Changes to a nanobody against a Bacteroidota HPt domain

The target is an HPt domain-containing protein from unclassified Bacteroidota.

Target sequence: MNSNKYKYINLSYLNEVADGNKDLIIELIEIFKSQIPEFNDLFNSYFASSNWYQIGLVAHKAKSSVAVIGMSKLADDLKILETLSKNSEKIDTYQAYIDNFNESTKHAVSELDDYISKI

Starting nanobody, numbered sequentially along the chain: QVQLVESGGGVVQPGRSLRLSCAASGSVPNIIEMGWYRQAPGKQRELVASITTRKGSPNYADSVKGRFTISRDNSKNTMYLQMNSLKPEDTAVYYCYALRRDDDSYNLEGLERYWGQGTQVTVSS

This is the structural model for those sequences.
Amino acid sequence: MNSNKYKYINLSYLNEVADGNKDLIIELIEIFKSQIPEFNDLFNSYFASSNWYQIGLVAHKAKSSVAVIGMSKLADDLKILETLSKNSEKIDTYQAYIDNFNESTKHAVSELDDYISKI
Amino acid sequence: QVQLVESGGGVVQPGRSLRLSCAASGSVPNIIEMGWYRQAPGKQRELVASITTRKGSPNYADSVKGRFTISRDNSKNTMYLQMNSLKPEDTAVYYCYALRRDDDSYNLEGLERYWGQGTQVTVSS
């Protein structure tokens, strides 16, 4: 969009909540960034141990987290992973979903850092 | 659910000081910001000061900078507003608020502000 200069993120919701408080925006972004390593660790651990249902629970939580910063495409991907993994379906695709999460969130972090530098 | 209890309001002469307190109870984990709004008769509610819970970053309205100081005691989930050099224009009902995210910790769309009942501050000769 539009008013949106970024490919991966859309901060319209965060800006609405923070109502001009830049330090609050930064803290919310830092919370998101701190969650990424936890999600990646859980995805990798559960995949390695064949805990497919647990991948679905992680995907559910990650979906909510990325939706807040407007990563709607990744949120959609995570919804699909959640459904598949809770049903142990198409297991061969899980690694690709997990890799996409890791790559997309790296790009999002770069965009978030750029945003913080300009406010 | 967060419940906020304000204290410290009163009637004082210009140039004097007051200290407001706001104690949070209930679902206090995941409070990410606390602060104060005020509303004078016939005026819109306006932000006075706020503080983030993670870094303790204060934010002040221009009208109170240098006179008011916001602080927080994490161990008691209590926020304070030290109001020095009070002026008649500071007369208002002061409302404590807390911004909290959902207990699930991953749903920032569930951010919600909770409000206290307000405490009256009157600065008058």

All structures and outcomes here are computed, and none comes from an experiment.

The first step is L108→F in the binder's CDR3, and predicted binding is stronger. The leucine makes no lasting contact, whereas the larger ring reaches target A67, probably burying more nonpolar surface. This design becomes the reference, the best so far, on which further changes are made.

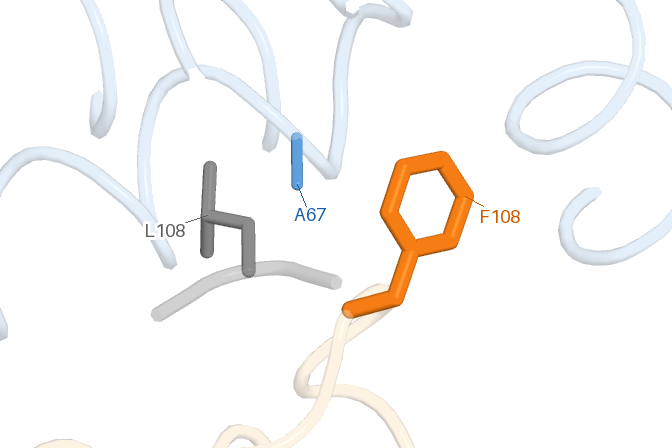
L108→F near target A67, with the old side chain gray, the new one orange and the target's residues blue. Dashes in these pictures mark polar contacts in a single prediction; a bond that most other predictions lack is treated as absent in the text.

With S50→V and T52→E in CDR2, computed binding goes down sharply. S50 hydrogen-bonds to target N21, while T52 lies against target L24 and hydrogen-bonds to E27. The variant cannot be placed reliably, so its contacts are unknown. Losing the serine hydroxyl or bringing an acid near E27 could each be responsible. The reference stays.

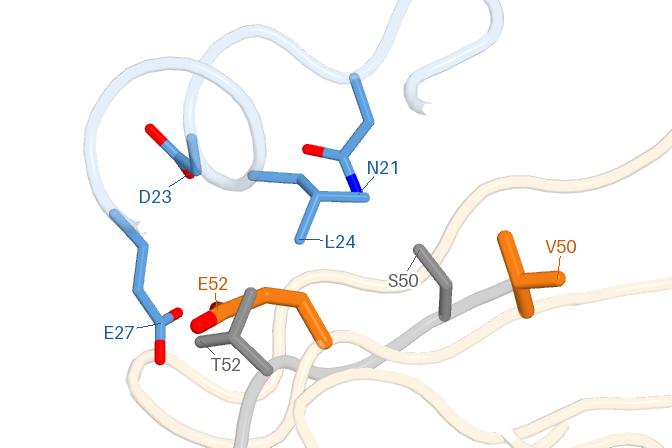
S50→V and T52→E with target N21, D23, L24 and E27.

Combining E33→Q in CDR1 with R101→F in CDR3 gives what is expected to be a stronger binder. Residue 33 stays against target L24 but moves its hydrogen bond from N21 to the backbone of A18. F101 keeps the arginine's contact with target I31 and adds L28. A neutral amide may suit this acidic neighborhood, and a ring the nonpolar patch, but neither is tested alone. The pose also shifts: binder S57 gains hydrogen bonds to target N21 and D23, while binder R54 loses its salt bridge to E30. This is the new reference.

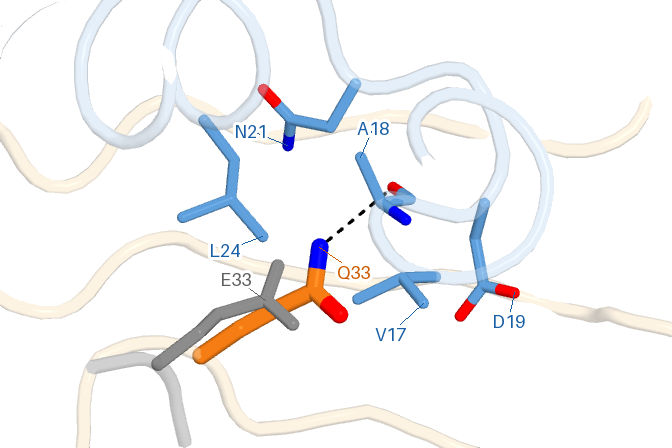
E33→Q with target A18, N21 and L24.

T52→I leaves predicted binding about the same. Isoleucine extends the contact with target L24 to D23 and E27, but binder S57 loses its backbone hydrogen bond to N21. Gains and losses may cancel, and T52 is retained.

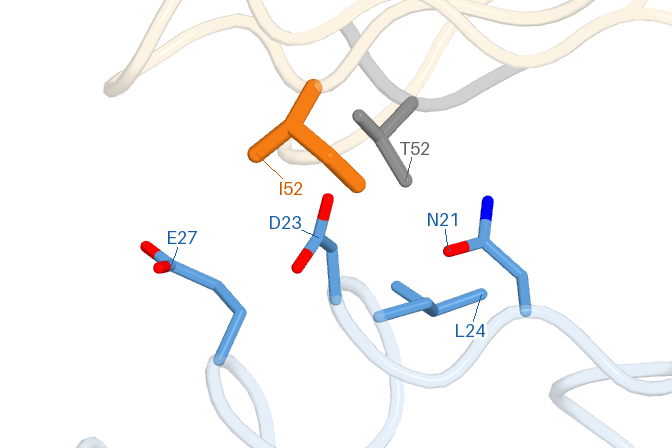
T52→I with target D23, L24 and E27.

Next come N59→L in CDR2 and R113→Y in CDR3, and predicted binding is much weaker. In the reference, N59 hydrogen-bonds to the backbone of target D19, and R113 forms a salt bridge with D19 and a hydrogen bond to the V17 backbone. No dependable pose emerges, plausibly because both changes disturb the hold on this target loop. Neither is kept.

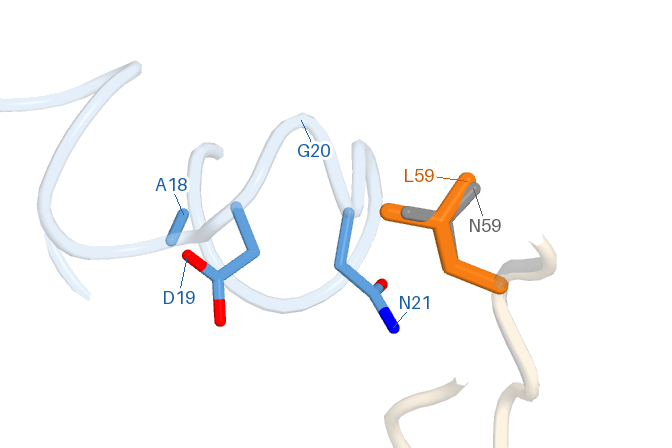
N59→L and target A18 to N21, with the variant overlaid on the reference pose.

S57→D with F108→T is expected to make a much weaker binder, and the model finds no convincing placement for it. Aspartate would put a negative charge beside target D23, the serine's hydrogen-bond partner. Threonine is probably too small to replace F108, which since the pose shift sits among target L28, I31, F32, Q35, S65 and V68. The pair is dropped.

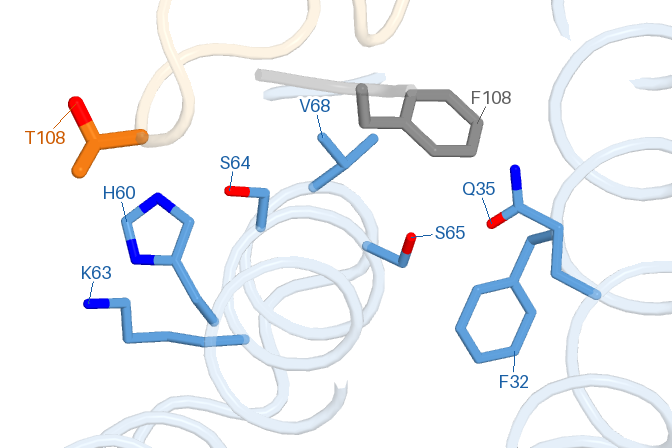
F108→T near target F32, Q35, S65 and V68, with the variant overlaid on the reference pose.

Computed binding goes down with E109→Q and R113→M, both in CDR3. E109 rests against target H60 and hydrogen-bonds to it, while glutamine finds no stable partner. Methionine only brushes target V17, giving up the backbone hydrogen bond and the D19 salt bridge. Either charge may matter, and the reference keeps both.

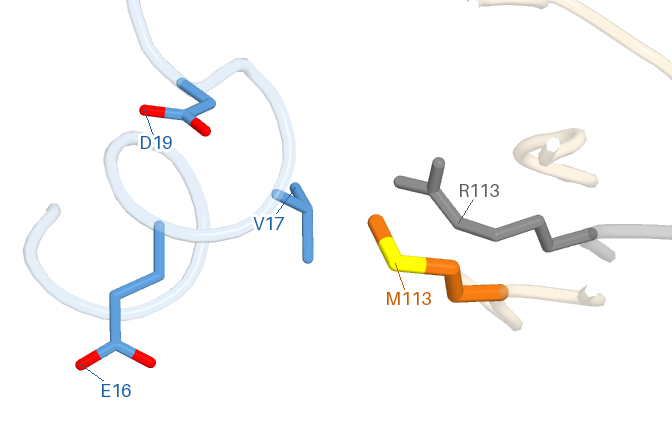
R113→M with target E16, V17 and D19.

When R113→M is paired with L99→F in CDR3, predicted binding is much weaker. The ring adds target L24 to the leucine's contact with V17, but M113 has no persistent contact, and binder T52 loses L24. The missing salt bridge probably hurts, and the ring's bulk may displace its neighbors. Both changes are discarded.

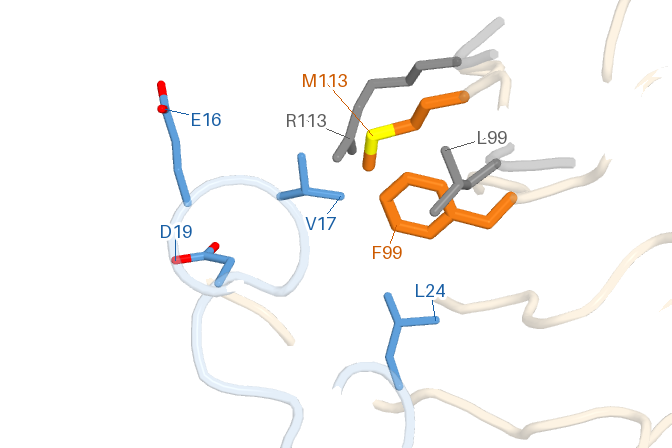
L99→F and R113→M with target V17, D19 and L24.

N59→L together with F108→R sends computed binding far down. L59 still touches target N21 but cannot hydrogen-bond to the D19 backbone. R108 leaves the phenylalanine's pocket and merely grazes target A67, and the pose shifts. A charge is likely unwelcome in that largely nonpolar pocket, though the changes are not separated. The reference holds.

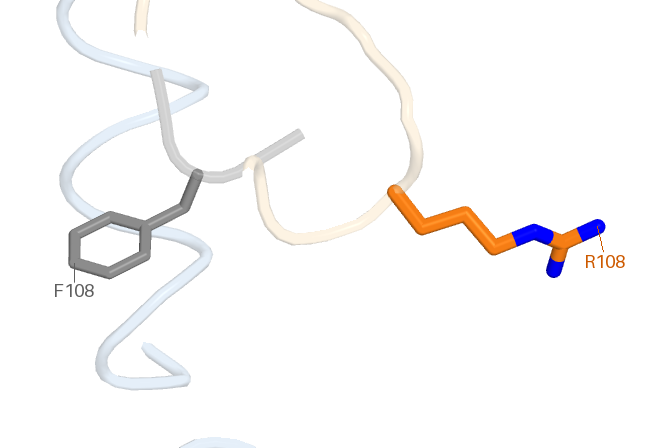
F108→R, with the old binder overlaid on the new pose and no target residue near enough to draw.

F108→M on its own is expected to give a much weaker binder. Methionine still meets target L28, I31, S65 and V68 but misses F32 and Q35. Being hydrophobic is apparently not enough here: the broad, rigid ring seems to fill the pocket better than a flexible chain. F108 stays.

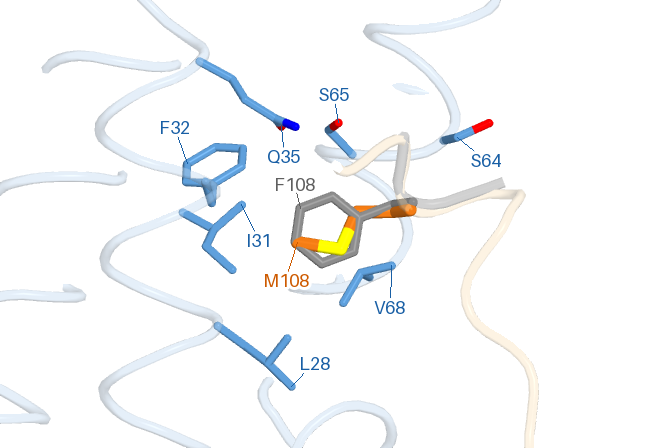
F108→M with target L28, I31, F32, Q35, S65 and V68.

For I32→E in CDR1 with F101→M, predicted binding is much weaker. Binder I32 covers target L24, whereas the glutamate touches L28 and comes close to the like charge of E27. M101 only skims target L28 and I31, where the ring sat firmly, and the pose moves. Repulsion and looser packing could both contribute, and neither change survives.

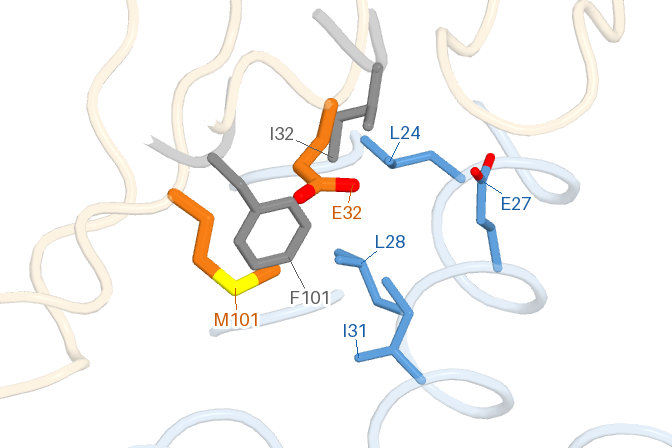
I32→E and F101→M with target L24, E27, L28 and I31.

After K55→T and S57→G in CDR2, computed binding goes down. Threonine trades the lysine's faint contact with target D23 for a hydrogen bond to E27. Glycine, however, loses the serine's hydrogen bonds to target N21 and D23, which may outweigh that gain. The reference is unchanged.

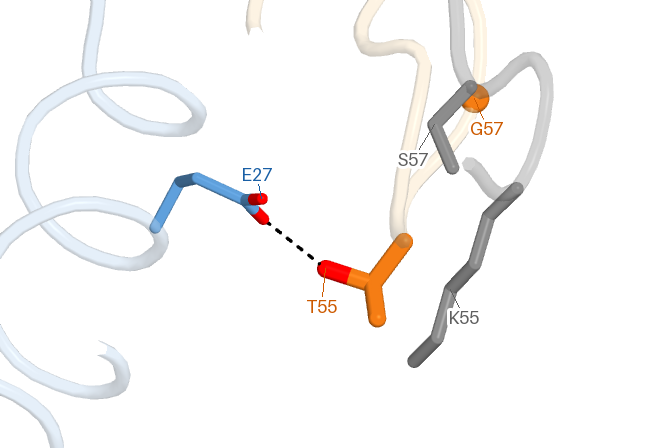
K55→T and S57→G with target E27.

L99→I is expected to yield a stronger binder. Its own contacts do not explain this, since leucine sits against target V17 and isoleucine only lightly touches V17, D19 and L24. The benefit may be indirect: binder Q33 gains hydrogen bonds to target D19 and N21, and binder Y97 settles against D19. This design becomes the reference.

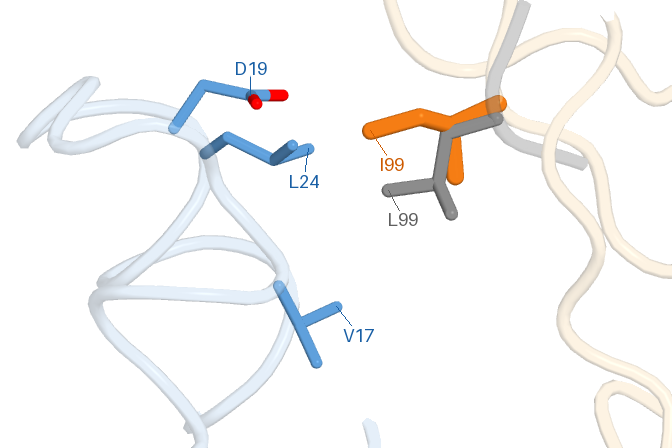
L99→I with target V17, D19 and L24.

With I32→L and R54→I in CDR2, predicted binding is much weaker. L32 spreads from target L24 onto E27, L28 and I31, while residue 54 is at the margin of E27 before and after. Yet binder Q33 loses its hydrogen bonds to target A18 and D19, and the binder's framework contacts there rearrange. The wider packing may come at the cost of that polar network. The pair is set aside.

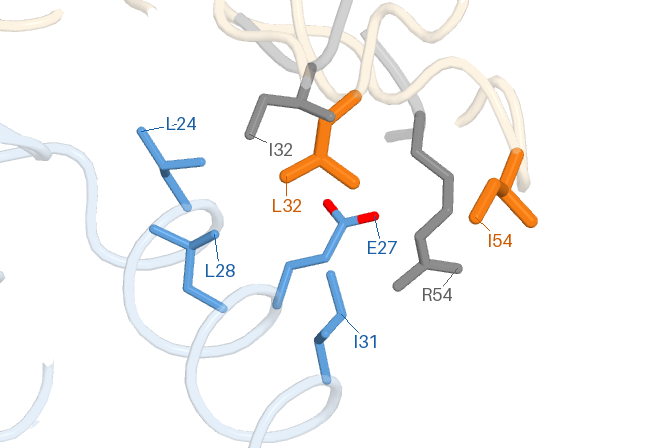
I32→L and R54→I with target L24, E27, L28 and I31.

Computed binding goes up with Y106→K and G110→S in CDR3. Lysine preserves the backbone hydrogen bond to target Q35 and also lies along I31. Residue 110 has no regular target contact in either form, though serine could stiffen the loop. Nearby, binder S105 and N107 gain hydrogen bonds to target K61 and S64, respectively. The credit cannot be divided, and both changes enter the reference.

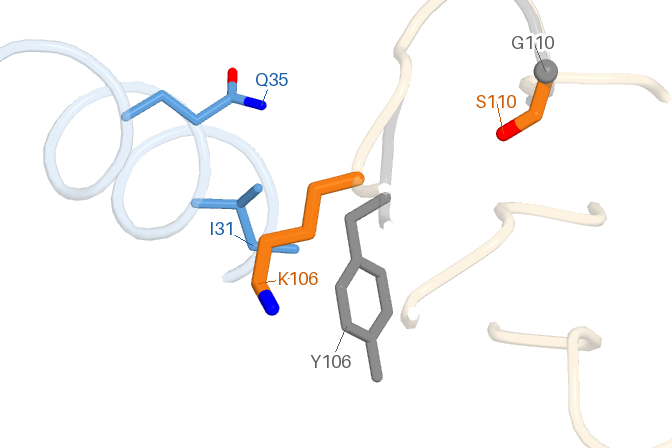
Y106→K and G110→S with target I31 and Q35.

E109→L makes predicted binding much weaker. The glutamate lies against target H60 and S64 and hydrogen-bonds to the histidine; leucine turns to S65 and V68 instead. Binder Q33 and Y97 also lose hydrogen bonds to target D19. Since glutamine lost H60 too, the carboxylate seems to be what holds it. E109 remains.

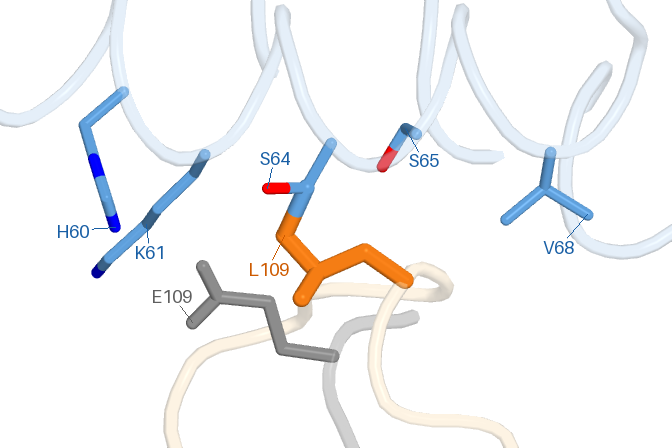
E109→L with target H60, S64, S65 and V68.

The design with S57→L is expected to be a much weaker binder. Leucine still contacts target D23, but the hydrogen bonds to D23 and N21 disappear. Taken with the aspartate and glycine variants, this suggests a need for a small, uncharged hydrogen-bond donor. The serine is kept.

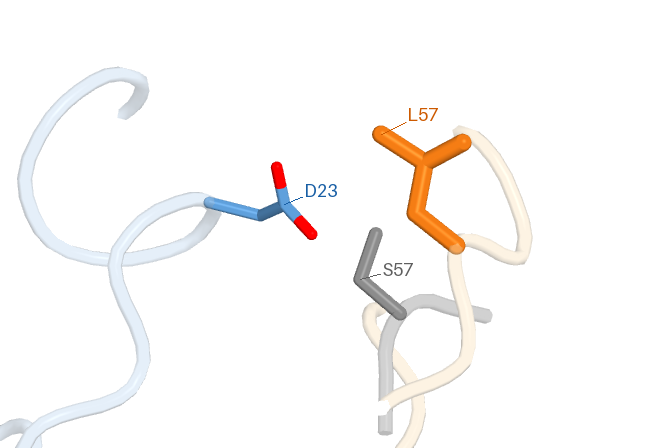
S57→L with target D23.

The best design overall carries E33→Q, L99→I, R101→F, Y106→K, L108→F and G110→S. Its interface is modelled with confidence, and its predicted binding is much stronger than that of the starting nanobody.

Final sequence: QVQLVESGGGVVQPGRSLRLSCAASGSVPNIIQMGWYRQAPGKQRELVASITTRKGSPNYADSVKGRFTISRDNSKNTMYLQMNSLKPEDTAVYYCYAIRFDDDSKNFESLERYWGQGTQVTVSS

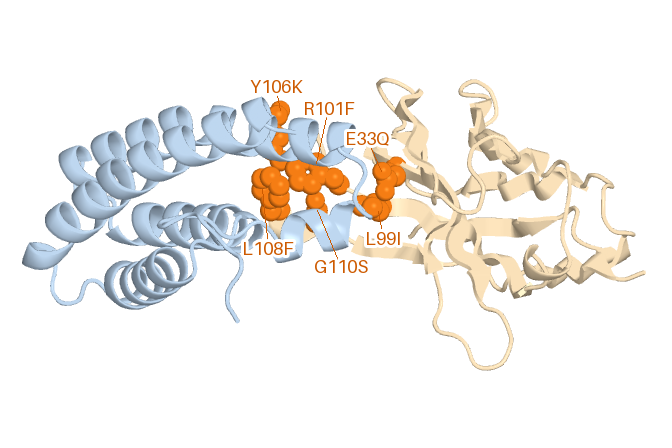
The final complex, with the target pale blue, the binder pale orange and the side chains that differ from the start as orange spheres.

On the target's nonpolar helical surface, the predictions favor phenylalanine at binder position 108, set among target L28, I31, F32, S64, S65 and V68. Even methionine is a poor substitute. Binder F101 and K106 cover target I31, and binder I32 and T52 cover L24, although the case for particular side chains there rests mostly on paired changes. At binder position 99, isoleucine is preferred to leucine.

Around target V17 to D23, the predictions favor polar partners. Binder Q33, framework Y37, Y97 and R113 converge on D19, S50 hydrogen-bonds to N21, and the small S57 links N21 and D23. On the other side of the pocket, binder E109 engages target H60, supported by S105 and N107 at K61 and S64.

The predictions argue against replacing the ring at 108 or putting hydrophobic side chains in place of S57 or E109. With less certainty, because the changes came in pairs, they also disfavor giving up binder N59 or R113 and placing acids near target D23 and E27. Extra nonpolar contact does not appear to pay when it costs the surrounding hydrogen bonds.